# Substitutions in a nanobody against a bacterial PTS EIIA protein

The target was a bacterial protein containing a PTS EIIA type-2 domain, and the binder was a 122-residue nanobody.

Target sequence: MTRISDYIKLAFIKTDSQSKSKKKIIEEMVKMLEDAKEVSKKKSLEVYKALLRRESMGSTGIGQGVALPHVKISIIKKTRLLFANSASGIEFNSLDGEPVNIVFLLVGPDTSGAEYIKILSTLAQNLNDPYFRRSLAAARKKKEVLDVIRKKEKS

Starting nanobody: EVQLLESGGGEVQPGGSLRLSCAASGFTFSDYQMSWYRQAPGKQREWVSVIFFGVLTSYAESVKGRFTISRDNAKNTLYLQMSSLRAEDTAVYYCTSIVEDPRDPSREKLYWGQGTLVTVKP

Folding the sequences together gives this model.
Amino acid sequence: MTRISDYIKLAFIKTDSQSKSKKKIIEEMVKMLEDAKEVSKKKSLEVYKALLRRESMGSTGIGQGVALPHVKISIIKKTRLLFANSASGIEFNSLDGEPVNIVFLLVGPDTSGAEYIKILSTLAQNLNDPYFRRSLAAARKKKEVLDVIRKKEKS
Amino acid sequence: EVQLLESGGGEVQPGGSLRLSCAASGFTFSDYQMSWYRQAPGKQREWVSVIFFGVLTSYAESVKGRFTISRDNAKNTLYLQMSSLRAEDTAVYYCTSIVEDPRDPSREKLYWGQGTLVTVKP
Repeated sequence: MTRISDYIKLAFIKTDSQSKSKKKIIEEMVKMLEDAKEVSKKKSLEVYKALLRRESMGSTGIGQGVALPHVKISIIKKTRLLFANSASGIEFNSLDGEPVNIVFLLVGPDTSGAEYIKILSTLAQNLNDPYFRRSLAAARKKKEVLDVIRKKEKS
Repeated sequence: EVQLLESGGGEVQPGGSLRLSCAASGFTFSDYQMSWYRQAPGKQREWVSVIFFGVLTSYAESVKGRFTISRDNAKNTLYLQMSSLRAEDTAVYYCTSIVEDPRDPSREKLYWGQGTLVTVKP
């Protein structure tokens, strides 16, 4: 079983984001990758543009307060999962027209095929649980986010 | 390549039921984001429902509780079970998929079917 906790660490978690729009939250989360040295400053714009291009095909704000922006791009060397929540909500142009409170952002190399797909499908399975969504949205500390994820993986 | 073919549309009385099907080919069906959209005469196309990686579902408020999206991976088919149909549900219904482009697996691409007409009599 793919474990989400293997791909996310404290540097990849933002609680109580103040970003109010899709562009701002994606920019903030790409900056988190840059700050963690997962992508160079010169290349981070390319990652940002790739994420927005994917969003333009059909929002990954799929409803129920959740967005799952994702992209494969050769600039990224290891598959990484990032998390942010927002109590006030983010205008993400979600399919249902509602703001999102939870964002999981996934980036991976071009070669990450099956691994990348398994992470997204595992997230989707877990996010179908309203208790999991509410717990993530309510988490106020980065460690709480990890604890919620690990607890879900044990169930 | 990637192809989506809708069927199951027709005429129905108010309160009736229909099941739409979308036969998919040219990709690994169990993956990705598949959606139903609809377009009523003279209106903009609007989102109806999504299924994300076969398990995470969401619905437009106007259809919640009446429509159910589902998949049969063995048949490579997406379904929309519609019940308690109303006149405002009259529209052409489209199946969509966002999947890896077979020519460039690092990119996803949006595909549309041709649509199937649902008419709910006044």

The site on the target combined a helix carrying R53, R54 and M57, loops around I62 and L95, a strand bearing H70 and K72, and a helical stretch from I117 to N128. Residues are numbered sequentially along each chain, without an antibody numbering scheme. All structures and outcomes came from computational prediction, and none was measured. Each design was made from the best so far, the incumbent, and replaced it only by ranking higher.

Design 1. F53→Q changed a CDR2 phenylalanine that lay against target I117, L120 and S121. Benchmarked against the starting nanobody, the variant ranked far lower for predicted binding. Glutamine reached only S121, and binder Q33 lost its hydrogen bond to target R54. In this sequence, removing the ring seemed to disturb contacts well beyond its own.

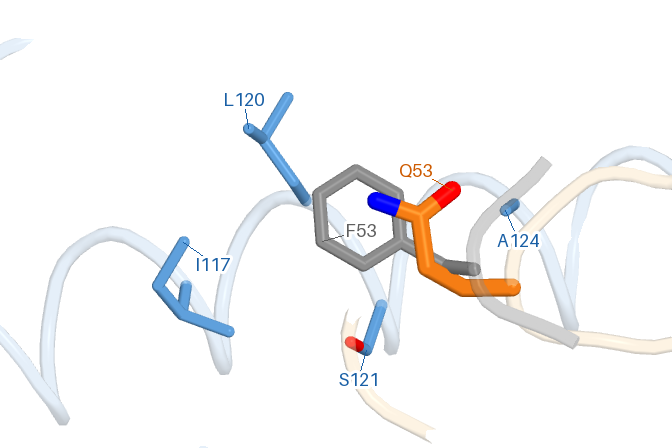
F53→Q, with the old side chain in gray, the new one in orange, and target I117, L120, S121 and A124 in blue. Each close-up shows one of several predicted models, with close polar atoms joined by dashes; the discussion ignores those that don't recur across predictions.

Design 2. V55→Y enlarged a CDR2 residue resting on target A124 and Q125. When tyrosine went in, predicted affinity fell. It touched the same two residues, but neighbouring binder L56 lost contact with target N128, so the bulkier ring may have unsettled the loop.

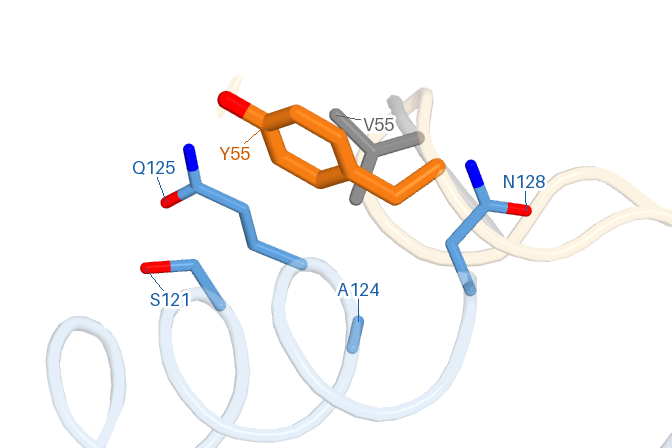
V55→Y beside target S121, A124, Q125 and N128.

Design 3. F53→T and T57→S altered CDR2, where the phenylalanine covered target I117, L120 and S121 and the T57 backbone hydrogen-bonded to target Q64. Predicted binding after the pair was reduced. T53 met only S121, bonding to its backbone, while S57 just grazed Q64. Either loss of contact could have been responsible.

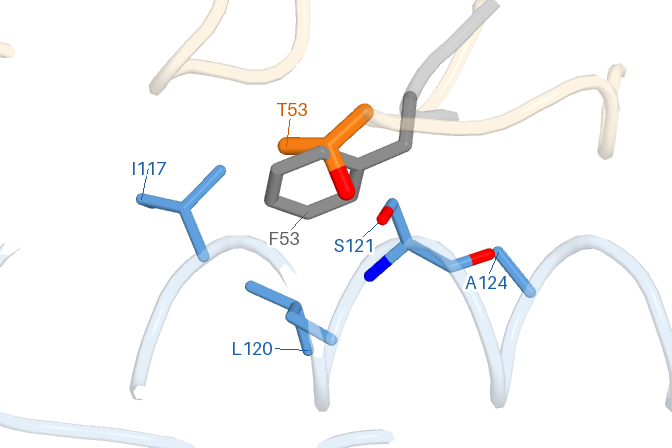
F53→T beside target I117, L120, S121 and A124.

Design 4. L56→D replaced a CDR2 leucine nestled among target I62, A124, L127 and N128. Against the incumbent, the variant ranked far lower for modelled binding. The nanobody could no longer be placed reliably on the target. A charged carboxylate is costly to strip of water, and this largely nonpolar patch probably offered little in return.

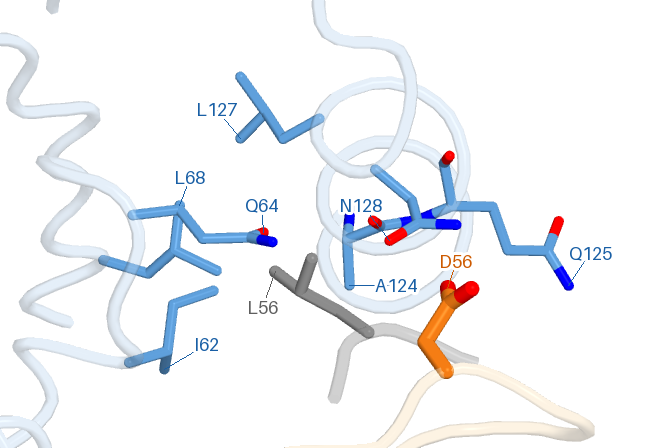
L56→D among target I62, L68, A124, L127 and N128.

Design 5. Y32→I changed a CDR1 tyrosine that touched target I117. With isoleucine in place, predicted affinity rose, and this design became the incumbent. I32 made no lasting contact with the target, so the contacts did not explain the gain.

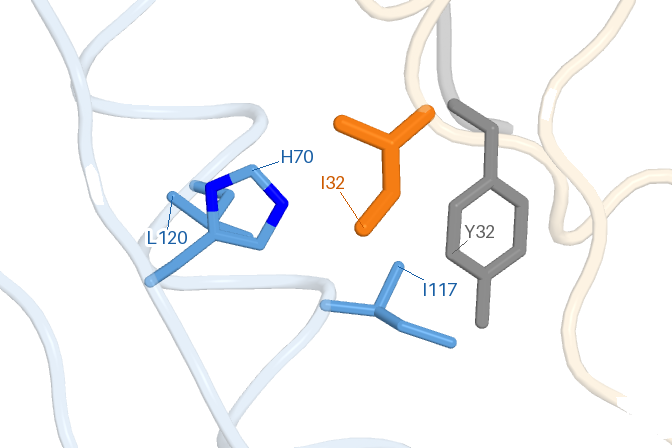
Y32→I with target H70, I117 and L120.

Design 6. E108→Q neutralized a CDR3 glutamate that lay against target R54 and M57 and formed a salt bridge with R54. Computed binding after the substitution improved, and Q108 was carried forward alongside I32. Glutamine kept only the packing against R54. The salt bridge may have been worth less than the cost of partly burying a charge.

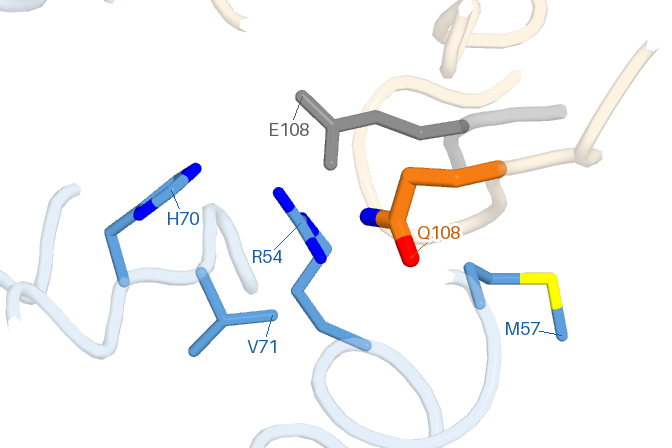
E108→Q near target R54, M57, H70 and V71.

Design 7. L110→V shortened a CDR3 leucine in contact with target M57. Set against the incumbent, the variant ranked about equally for predicted binding, and leucine stayed. Valine still reached M57, suggesting that either aliphatic side chain could serve.

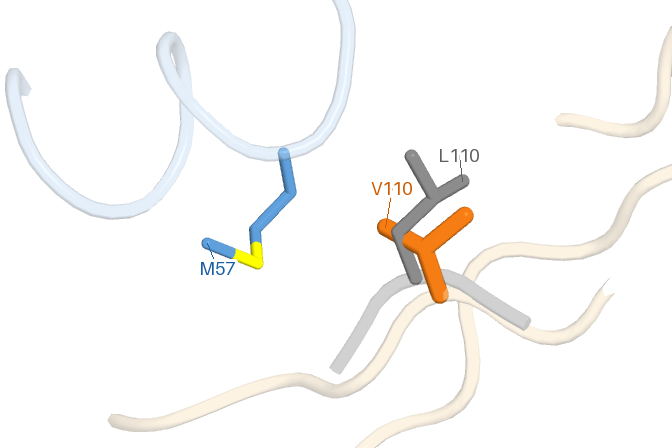
L110→V beside target M57.

Design 8. S106→D changed a CDR3 serine that touched target I73 and hydrogen-bonded through its backbone to target R53. When aspartate was introduced, modelled affinity fell. Both contacts disappeared, and the new carboxylate sat near target D110. Repulsion between the two acids was a likely cause.

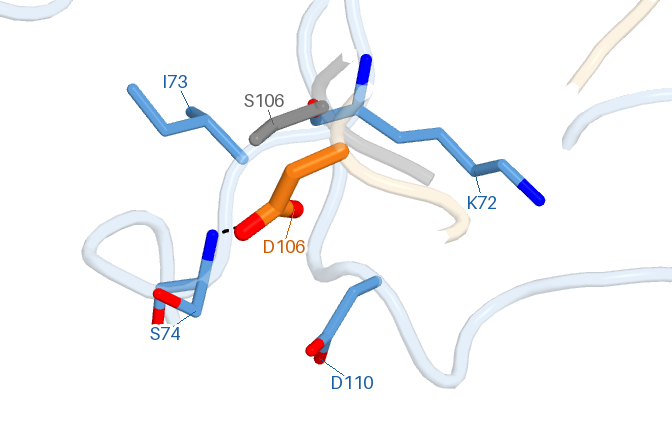
S106→D near target K72, I73, S74 and D110.

Design 9. S106→Y and Q108→I changed two CDR3 residues, the serine that met target R53 and I73 and the glutamine that met target R54. Predicted binding after the two substitutions was reduced. Y106 leaned on R53 without the backbone hydrogen bond, I108 touched R54 and M57, and binder P105 left target K72 and D110. The loop may have seated less well, though neither substitution could be blamed alone.

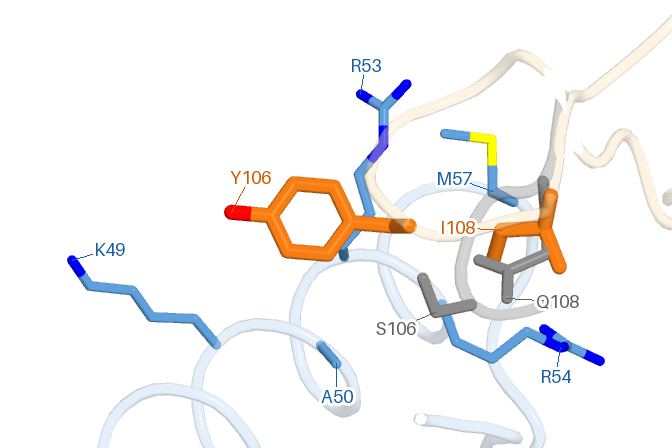
S106→Y and Q108→I near target K49, A50, R53, R54 and M57, with the old binder laid onto the new pose.

Design 10. Q33→Y replaced a CDR1 glutamine that hydrogen-bonded to target R54 and the backbone of target S59. Benchmarked against the incumbent, the variant ranked lower for computed binding. Tyrosine rested on target G58 and made neither bond. Glutamine's amide can donate and accept hydrogen bonds at once, in a geometry the long, rigid ring probably could not match.

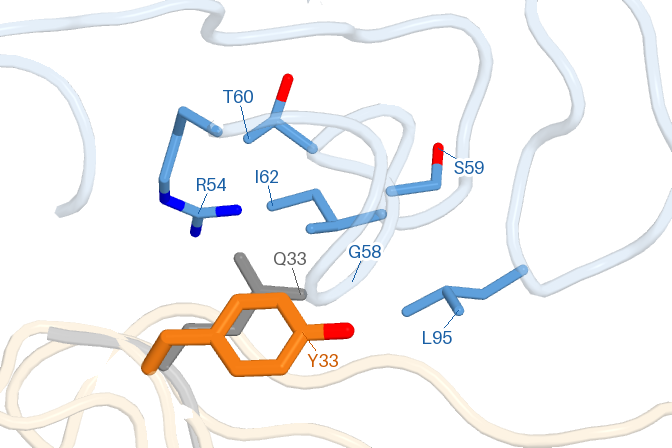
Q33→Y among target R54, G58, S59, T60, I62 and L95.

Design 11. F53→Y added a hydroxyl to the CDR2 ring, which in this incumbent touched target I117 and S121. With tyrosine in the binder, predicted affinity held, and the incumbent remained. The ring now met target L120 and S121, apparently an even trade along the helix.

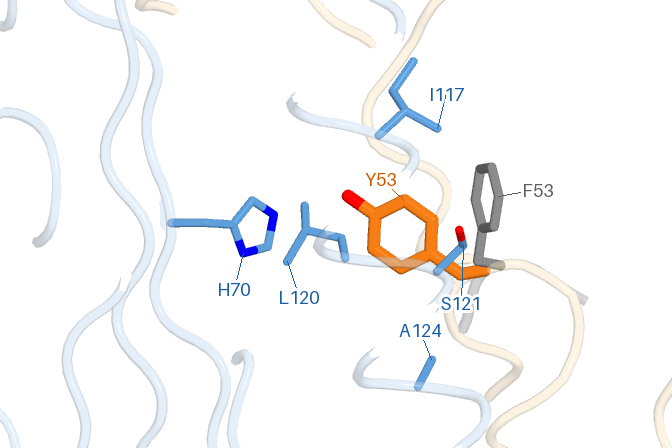
F53→Y beside target H70, I117, L120, S121 and A124.

Design 12. F29→L changed a CDR1 residue with no stable target contact, while F53→Q replaced the CDR2 ring lying on target I117 and S121. Predicted binding after the pair improved, and both were carried forward. L29 stayed off the target, while Q53 lay along L120, S121 and A124. The same glutamine had reached only S121 in design 1, so its value seemed to depend on the surrounding sequence. L29, the earlier I32 and Q108, or some combination could have made the difference.

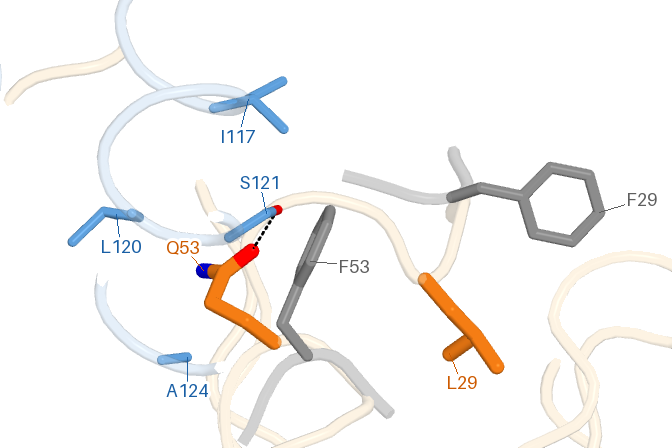
F53→Q and F29→L with target I117, L120, S121 and A124.

Design 13. I32→Y restored the starting CDR1 residue where isoleucine had no steady partner on the target. Compared with the incumbent, the variant ranked about equally for predicted binding, so I32 stayed. Tyrosine only brushed target I117. Elsewhere, binder Q108 gained a hydrogen bond to target R54, and binder P105 lost its packing. Isoleucine's earlier advantage apparently depended on context too.

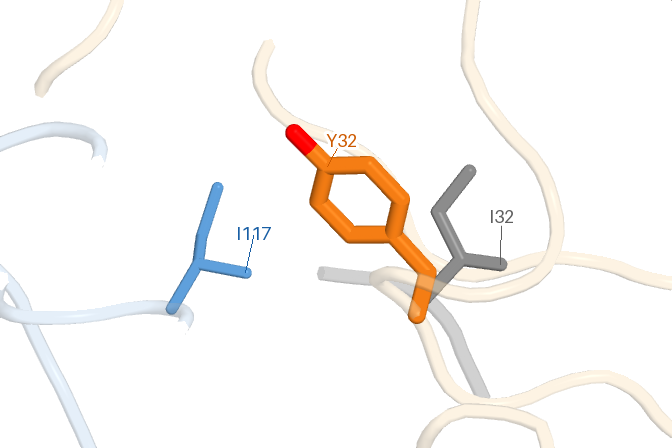
I32→Y beside target I117.

Design 14. Q33→K put a positive charge in place of the CDR1 amide that bridged target R54 and S59. When lysine went in, predicted affinity fell sharply. It kept the bond to the S59 backbone but lost the one to R54, and binder I98 parted from target R54 and G58. Charged lysine cannot accept a hydrogen bond, and it probably repelled the arginine as well.

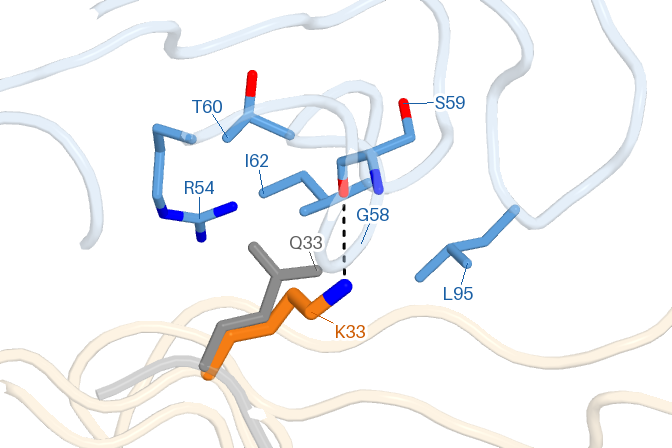
Q33→K among target R54, G58, S59, T60, I62 and L95.

Design 15. Q53→S shortened the CDR2 residue spanning target L120, S121 and A124. Modelled binding after the substitution was essentially unchanged, and glutamine was retained. Serine touched only S121, which suggested that broad packing from this position was dispensable in this background.

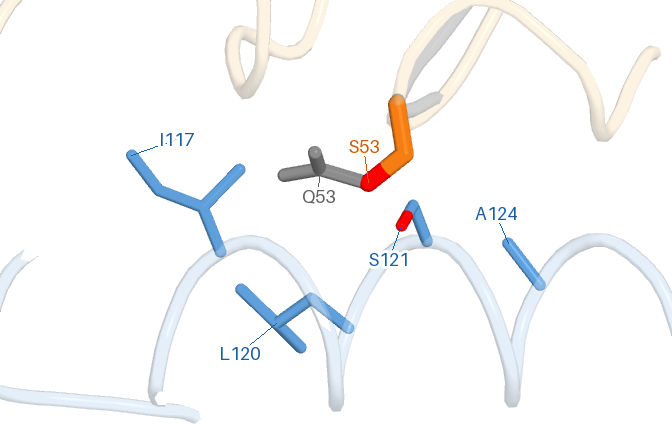
Q53→S beside target I117, L120, S121 and A124.

Design 16. T57→I changed the CDR2 residue whose backbone bonded to target Q64, and E100→N changed the CDR3 glutamate salt-bridged to target K72. Against the incumbent, the variant ranked lower for predicted binding. I57 preserved the backbone bond, whereas N100 made no lasting contact and binder P105 came away from target K72 and D110. The lost charge pair was a plausible cause, but neither substitution was tested alone.

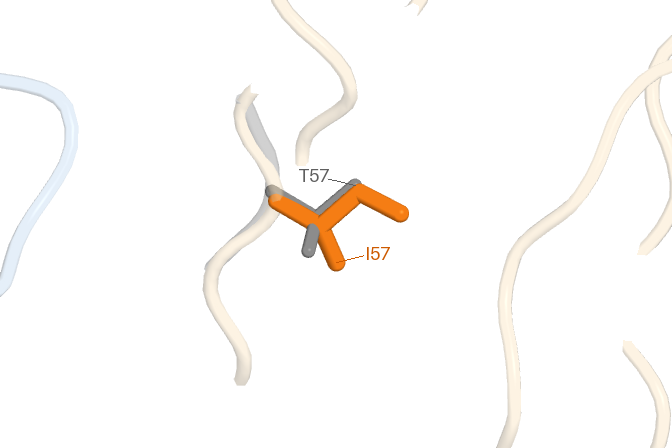
T57→I, with no target residue close enough to be drawn.

Design 17. Q108→W placed a large aromatic side chain at the CDR3 position touching target R54. With tryptophan there, computed affinity held, and Q108 stayed. The indole spread over target R54, M57 and V71, while binder D31 lost target I117. There seemed to be room for bulk, but no net benefit from it.

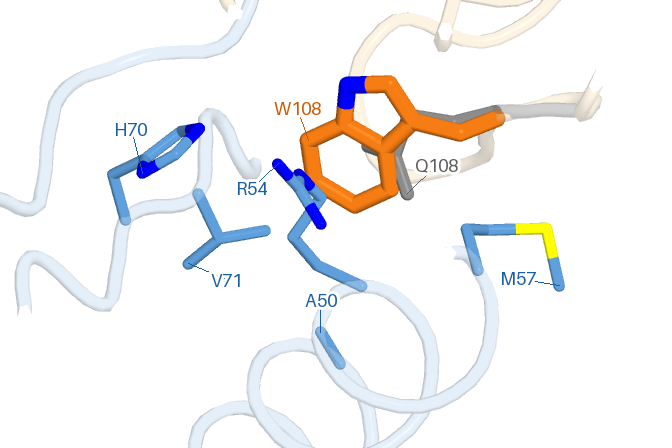
Q108→W near target A50, R54, M57, H70 and V71.

Design 18. S58→E replaced a CDR2 serine hydrogen-bonded to the backbone of target I62, and E100→D shortened the CDR3 partner of target K72. Predicted binding after the pair was greatly reduced. The nanobody shifted, with E58 bonding to target H70 and D100 only skimming target Q125. Both original interactions were gone, and either substitution might have driven the move.

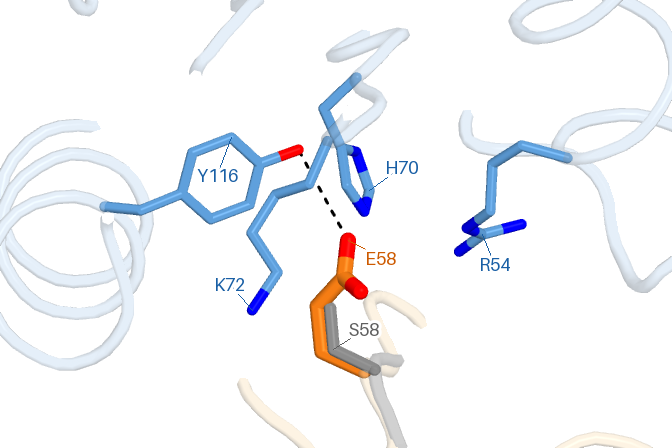
S58→E near target R54, H70, K72 and Y116, with the old binder laid onto the new pose.

The best overall was design 12, which carried F29→L, Y32→I, F53→Q and E108→Q. It ranked far above the starting nanobody for predicted binding, and its interface was modelled with confidence.

Final nanobody: EVQLLESGGGEVQPGGSLRLSCAASGFTLSDIQMSWYRQAPGKQREWVSVIFQGVLTSYAESVKGRFTISRDNAKNTLYLQMSSLRAEDTAVYYCTSIVEDPRDPSRQKLYWGQGTLVTVKP

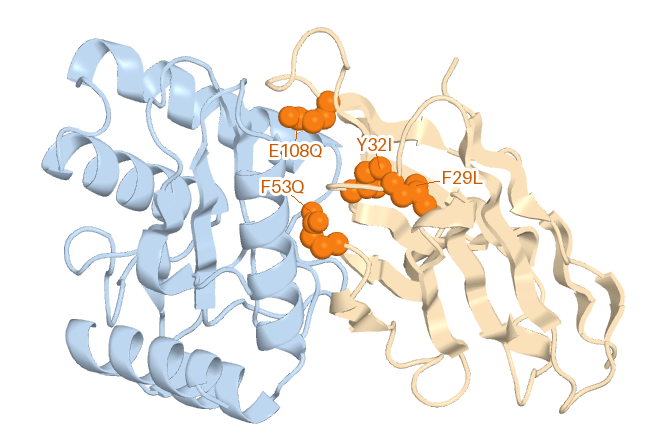
The final complex, with the target in pale blue, the binder in pale orange, and the side chains that differ from the start as orange spheres.

Against this target, the predictions favored a nonpolar CDR2 surface, with leucine at binder position 56 against target I62, A124 and L127, and a compact valine at 55. Binder W47, V50, F52 and I98 supplied further packing, although they were never varied. Among polar contacts, they favored glutamine at binder position 33 to bridge target R54 and S59, and serine at 106. Paired substitutions also supported, less directly, keeping binder S58 for the target I62 backbone and binder E100 for target K72.

At binder position 108, neutral glutamine was preferred to glutamate, and tryptophan did about as well as glutamine. Preferences at 32 and 53 changed with the rest of the sequence, so they are worth retesting after other substitutions. The predictions argued against an acid at binder position 56 or 106, lysine or tyrosine at 33, and tyrosine at 55.